# Designing a minibinder against a Microvirga LprI-like protein

The target is the lysozyme inhibitor LprI-like N-terminal domain-containing protein from Microvirga.

Target sequence: MKGNSFCFAILALALAAGWQPARAASFDCAKAETPDEKAVCADRALNDQDVEMSVLYTQLKPLLGMGARGDMEDAQVAWLKRRESCGGDRACLGRVYEERVLQLRGGFEALAKRGPF

Starting binder sequence: SEERIRFVKRFEAEVYEKIKNIARLEALRGALQKSYKKMKNPDAKEFFKEMIEIVEKAIKKLQ

A model of the two together, with the target as the first chain:
Amino acid sequence: MKGNSFCFAILALALAAGWQPARAASFDCAKAETPDEKAVCADRALNDQDVEMSVLYTQLKPLLGMGARGDMEDAQVAWLKRRESCGGDRACLGRVYEERVLQLRGGFEALAKRGPF
Amino acid sequence: SEERIRFVKRFEAEVYEKIKNIARLEALRGALQKSYKKMKNPDAKEFFKEMIEIVEKAIKKLQ
């Protein structure tokens, strides 16, 4: 009598269905296409780094003058290409996010050193 | 300064108008808190504190 073998498979699937996809702040995870985007959406730590990066970027950019704002936008485009080159490598992605977050925090520190902003 | 006050008011409007998801607001708060803890300059820290307070009020409004 081997009818219970299918019950094991169903139980394993029910446990797997309990996880929740991460929510990225900088892009819609329902539209994630590249391996780096999929990894960011699937990994909570990477998603948290993306939220932090996005907050820093979106809040720093409007405080800059026109030339510095353009440079910030260009750096963001270049950084996105660097992130894409990691593919789905979670360690690579963690390092590129950490570097960008430090750069963006440094932007706020530099702005504050010039006086009230 | 007037630029900071204007920015904070715009941020407040965007948070209240555009983010109606508690889970997203909590992620935003966590990100701001993480940067707040790492900032060394007192003016930078105060800026992030103001943003955190706005997000916390938005969370309360949705609960």

All structures and effects on binding described here are computed from models of the complex, not measured.

## The binder's first and third helices and nearby loops

What happens with F47K, in the binder's third helix, where the phenylalanine rests against target L63, F108 and F117?

Prediction: The mutant scores below its parent (the best design so far, here the starting one) and is dropped. The model can no longer place the binder reliably. A charged amine is probably a poor substitute for an aromatic ring among these hydrophobic side chains.

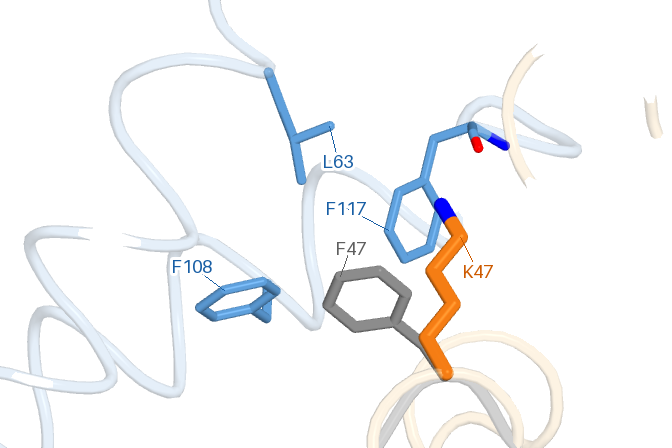
F47K laid onto the parent's pose, with the old side chain in gray, the new one in orange, and target L63, F108 and F117 in blue. The close-ups each come from a single predicted structure, whose polar contacts are dashed; the text goes by what most predictions agree on, which may be fewer bonds.

F11, in the binder's first helix, lies against target Q59. What does the larger ring of F11W do?

Prediction: Predicted affinity is about the same, and the parent stays. Tryptophan keeps the packing and adds a hydrogen bond to Q59. An extra bond need not bring a net gain, perhaps because both partners must give up bonds to water.

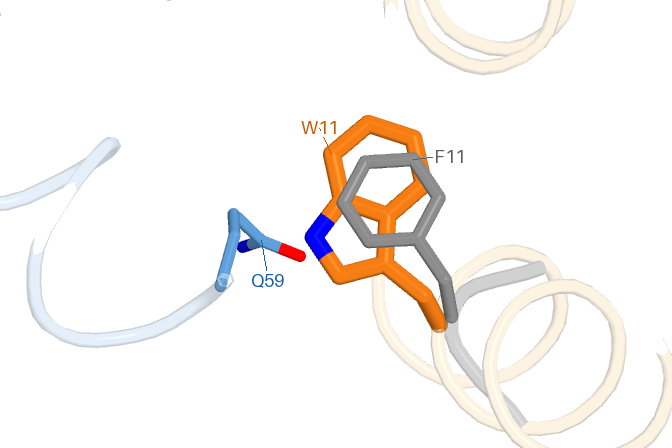
Binder mutation F11W beside target Q59.

Binder K20 sits in a loop with no consistent target contact, while D43, in the third helix, grazes target A112 and F117. How do K20D and D43Y fare together?

Prediction: The pair brings a large predicted gain and becomes the parent. Y43 lies along target G115, P116 and F117. Binder N41 gains a hydrogen bond to the backbone of target A112, and binder R24 meets target R23. Meanwhile binder S1 loses its hydrogen bond to target F117, and binder F7 leaves target P62 and L63. Covering the target's tail with a ring is a tempting explanation, but neither mutation is tested alone.

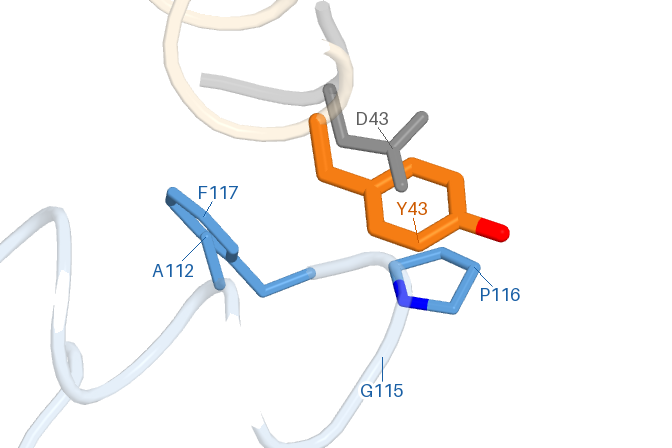
Binder mutation D43Y with target A112, G115, P116 and F117.

The binder's loop residue N41 touches target A112, bonds to that residue's backbone, and uses its own backbone to bond to target E109. What follows from N41E?

Prediction: The mutant scores about level with the parent and is not kept. E41 retains the backbone bond and packs against target E109, A112 and K113, but loses the bond to A112 and brings a negative charge near E109. These effects may cancel.

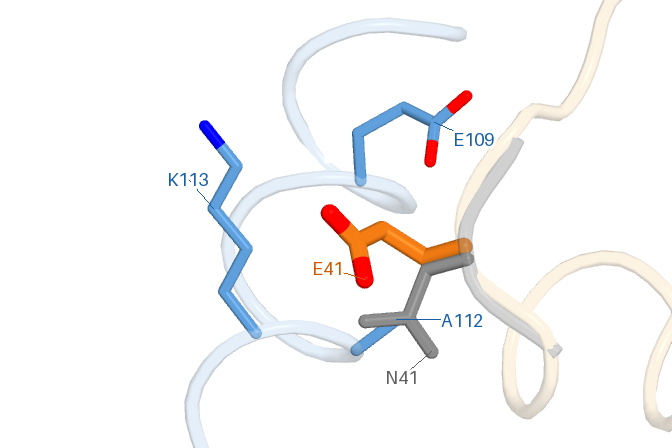
Binder mutation N41E with target E109, A112 and K113.

A44, in the binder's third helix, only brushes target F108, E109, A112 and F117. Does removing its methyl group with A44G matter?

Prediction: Predicted affinity decreases sharply, so alanine stays. No dependable binding arrangement emerges. Glycine may loosen the helix or leave a gap under the target surface, costs that such light contacts would not reveal.

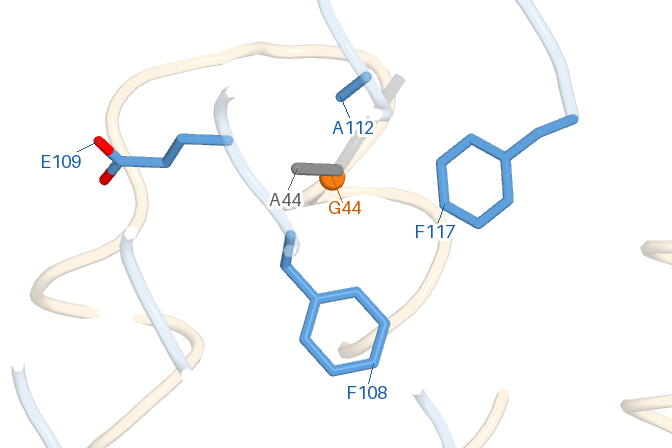
Binder mutation A44G with target F108, E109, A112 and F117.

## The surface around target E52 and Q59

Binder F11 leans on target Q59, and A31, in the binder's second helix, sits against target V51 and E52. What comes of combining F11H and A31L?

Prediction: By the model, this mutant is far less likely to bind, and it is set aside. H11 hardly reaches Q59, L31 meets target D48 and E52, and the binder shifts. Binder R24 and L28 find new contacts, but binder L32 leaves target V55 and binder K34 loses its salt bridge to target E52. Leucine may be too bulky here, though the histidine could share the blame.

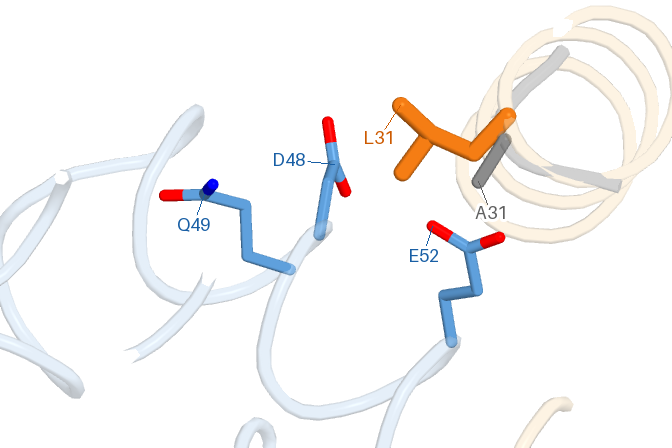
A31L with target D48, Q49 and E52, the parent binder laid onto the new pose.

S35, in the binder's second helix, hydrogen bonds to target E52 and R105. How does S35L compare?

Prediction: The result is a large predicted loss, and serine is retained. Leucine touches target E52, L56 and R105, but its side chain cannot hydrogen bond, and binder K38 now sits near the similarly charged R105. A small hydroxyl probably suits this charged pair better than a bulky hydrocarbon.

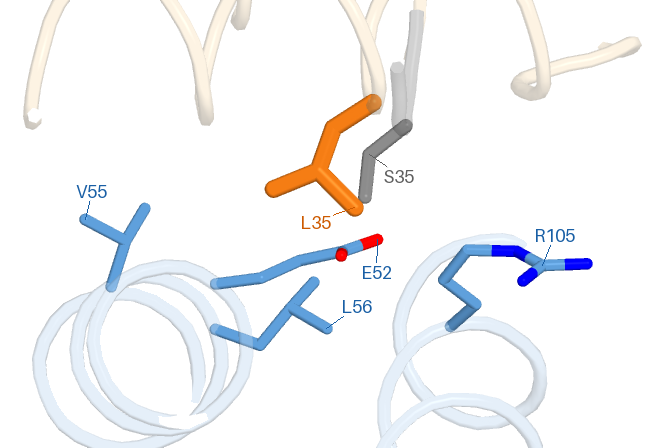
Binder mutation S35L with target E52, V55, L56 and R105.

In the binder's first helix, R10 hydrogen bonds to target Q59 and lies against target P62. What is the effect of R10Q?

Prediction: The mutation is computed to be unfavorable and is not carried forward. Q10 makes no lasting target contact, although binder F7 picks up P62. Glutamine can hydrogen bond, but seems too short to do so from here.

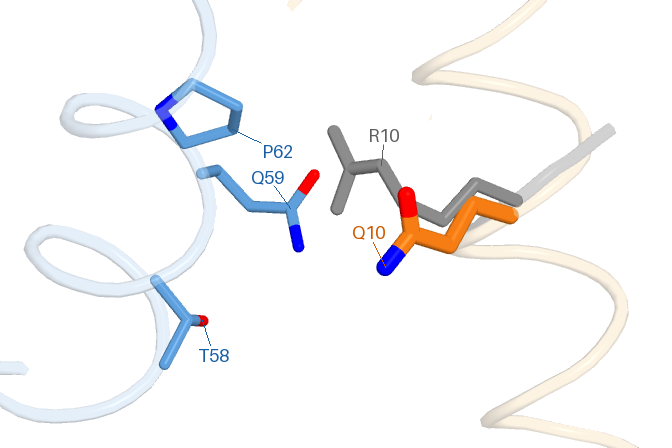
Binder mutation R10Q with target T58, Q59 and P62.

Binder F11 contacts target Q59, while R24, in the binder's second helix, lies against target R23 despite their like charges. What about F11L with R24K?

Prediction: Predicted affinity decreases, leaving the parent in place. L11 scarcely meets Q59, and K24 touches target A22. Both histidine and leucine at position 11 thin the Q59 contact that tryptophan preserves. This suggests a preference for a large aromatic ring, though each comes with a second mutation.

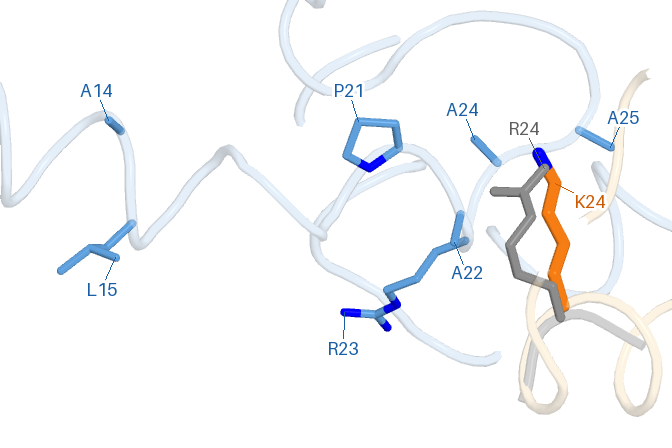
Binder mutation R24K near target residues including P21, A22 and R23.

F7, in the binder's first helix, rests on target Q59. What happens when F7R replaces the ring with a long, charged side chain?

Prediction: The mutant scores above the parent and replaces it. R7 hydrogen bonds to Q59 and packs against target Q59, P62 and L63. Arginine plausibly suits this mixed surface by offering both a polar tip and a hydrocarbon stem. Elsewhere, binder F47 reaches Q59, binder R24 leaves target R23, and binder K34 loses its salt bridge to target E52.

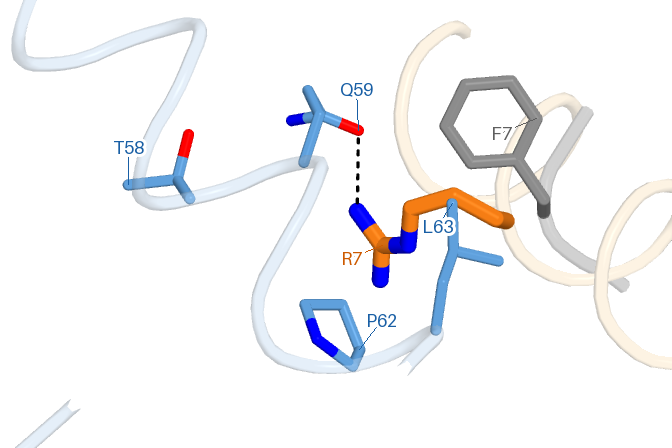
Binder mutation F7R with target T58, Q59, P62 and L63.

With R7 in place, binder S35 still bonds to target E52 and R105. How does S35L behave in this parent?

Prediction: It is computed to be unfavorable and is discarded, though the loss is smaller than before. Leucine again trades hydrogen bonds for packing against target E52, L56 and R105. Binder K34 regains its salt bridge, which may soften the cost.

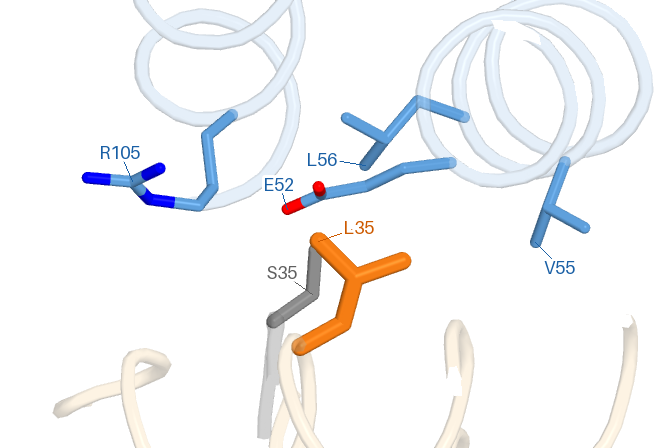
S35L in the R7 binder, with target E52, V55, L56 and R105.

Binder R24 now has no stable partner on the target. What does R24M do?

Prediction: The mutant scores far below the parent, so arginine remains. M24 settles against target V55, and the binder docks differently. A new hydrophobic side chain may encourage a competing arrangement, but the contacts do not establish why the loss is so large.

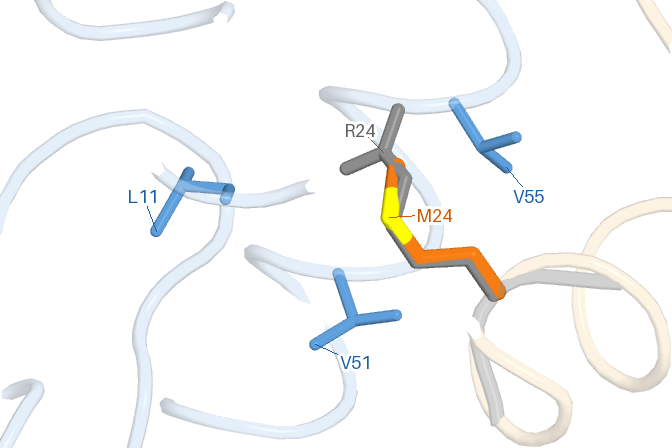
R24M with target L11, V51 and V55, the parent binder laid onto the new pose.

## The target's C-terminal end

In the binder's third helix, Y43 covers target G115, P116 and F117, whereas I54 has no regular target contact. Where do Y43D and I54V lead?

Prediction: Predicted affinity increases, and this mutant becomes the parent. D43 keeps only the F117 contact. Binder S1, E3 and R24 gain contacts with target P116, L63 and R23 respectively, while binder N41 loses its bond to target A112 and binder F47 leaves L63. The contacts do not clearly explain the gain, and neither mutation can be credited alone. Tyrosine is evidently dispensable here, which cautions against giving it the credit for the earlier gain.

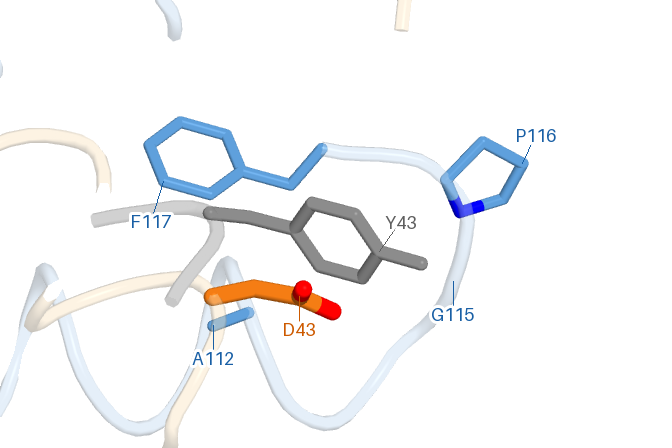
Binder mutation Y43D with target A112, G115, P116 and F117.

The binder's loop residue K40 hydrogen bonds through its backbone to target E109. Does K40R change anything?

Prediction: Modelled binding is essentially unchanged, and lysine stays. R40 makes the same bond, as one might expect when the contact belongs to the backbone and the charge is conserved.

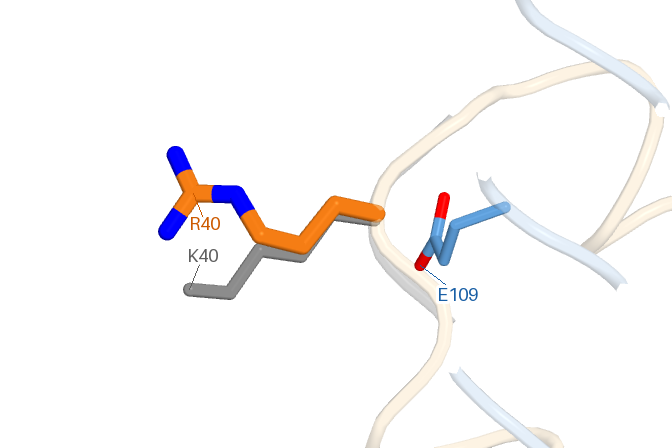
Binder mutation K40R beside target E109.

## Along the target helix from E52 to L63

Binder R7 bonds to target Q59 and touches target P62 and L63, and M51, in the binder's third helix, also meets Q59. How do R7W and M51E fare?

Prediction: The model finds this mutant much less likely to bind, and it is rejected. Its position on the target is uncertain. Tryptophan lacks arginine's flexible polar reach, and glutamate puts a charge where methionine packed, so either or both could be responsible.

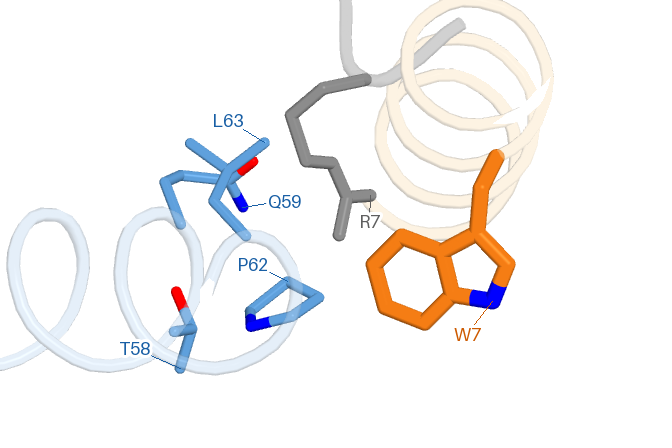
R7W laid onto the parent's pose, with target T58, Q59, P62 and L63.

In the binder's second helix, L28 rests against target V55 and S35 bonds to target E52 and R105. What results from L28E with S35D?

Prediction: The pair is computed to be strongly unfavorable, and the parent stands. The model settles on no trustworthy complex. E28 probably spoils a hydrophobic contact, while D35 might attract R105 but repel E52. The two effects cannot be separated.

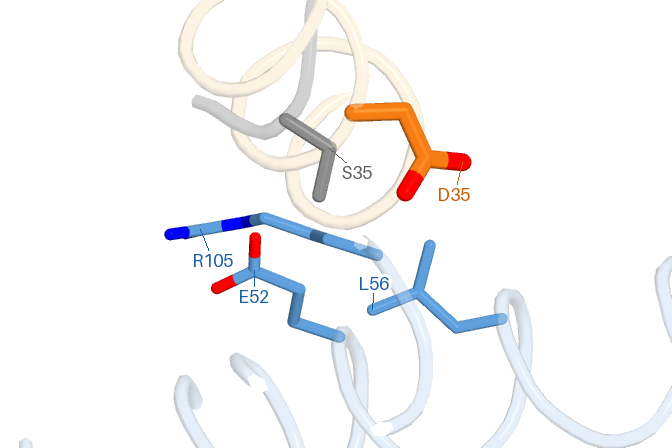
S35D laid onto the parent's pose, with target E52, L56 and R105.

## The whole interface

The best design carries F7R, K20D and I54V, with position 43 back at aspartate. Its complex is predicted with confidence and scores far above the starting one.

Final binder sequence: SEERIRRVKRFEAEVYEKIDNIARLEALRGALQKSYKKMKNPDAKEFFKEMIEVVEKAIKKLQ

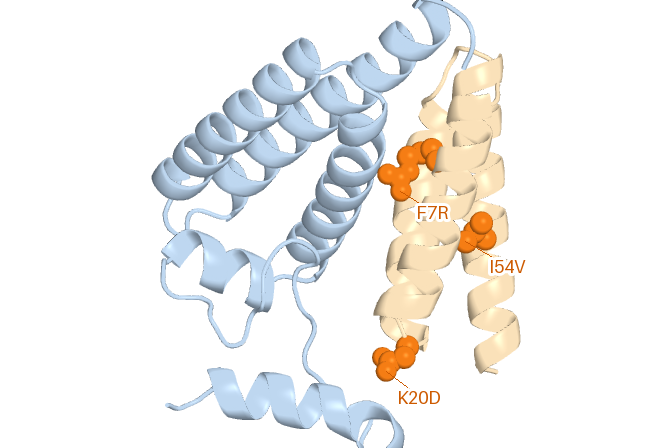
The final complex, with the target in pale blue, the binder in pale orange, and side chains that differ from the start as orange spheres.

What does this target want from a binder? The predictions favor hydrophobic side chains at binder M39, F47 and F48 around target F108, and at binder L28 and L32 against target V55, although only F47 is tested alone. Around target Q59, they favor arginine at binder position 7, arginine over glutamine at 10, and probably a large aromatic ring at 11, with binder E14 and M51 adding contacts. Serine is preferred at binder position 35, where it bonds to both target E52 and R105. The binder's backbone at 40 and 41 holds target E109 and tolerates the substitutions tried, while binder R4 bonds to the backbone of target F117.

The predictions argue against lysine at binder position 47, glycine at 44, leucine at 35 and methionine at 24. Less certainly, because the mutations come in pairs, they also discourage added bulk at 31, tryptophan at 7, and acidic side chains at 28, 35 and 51.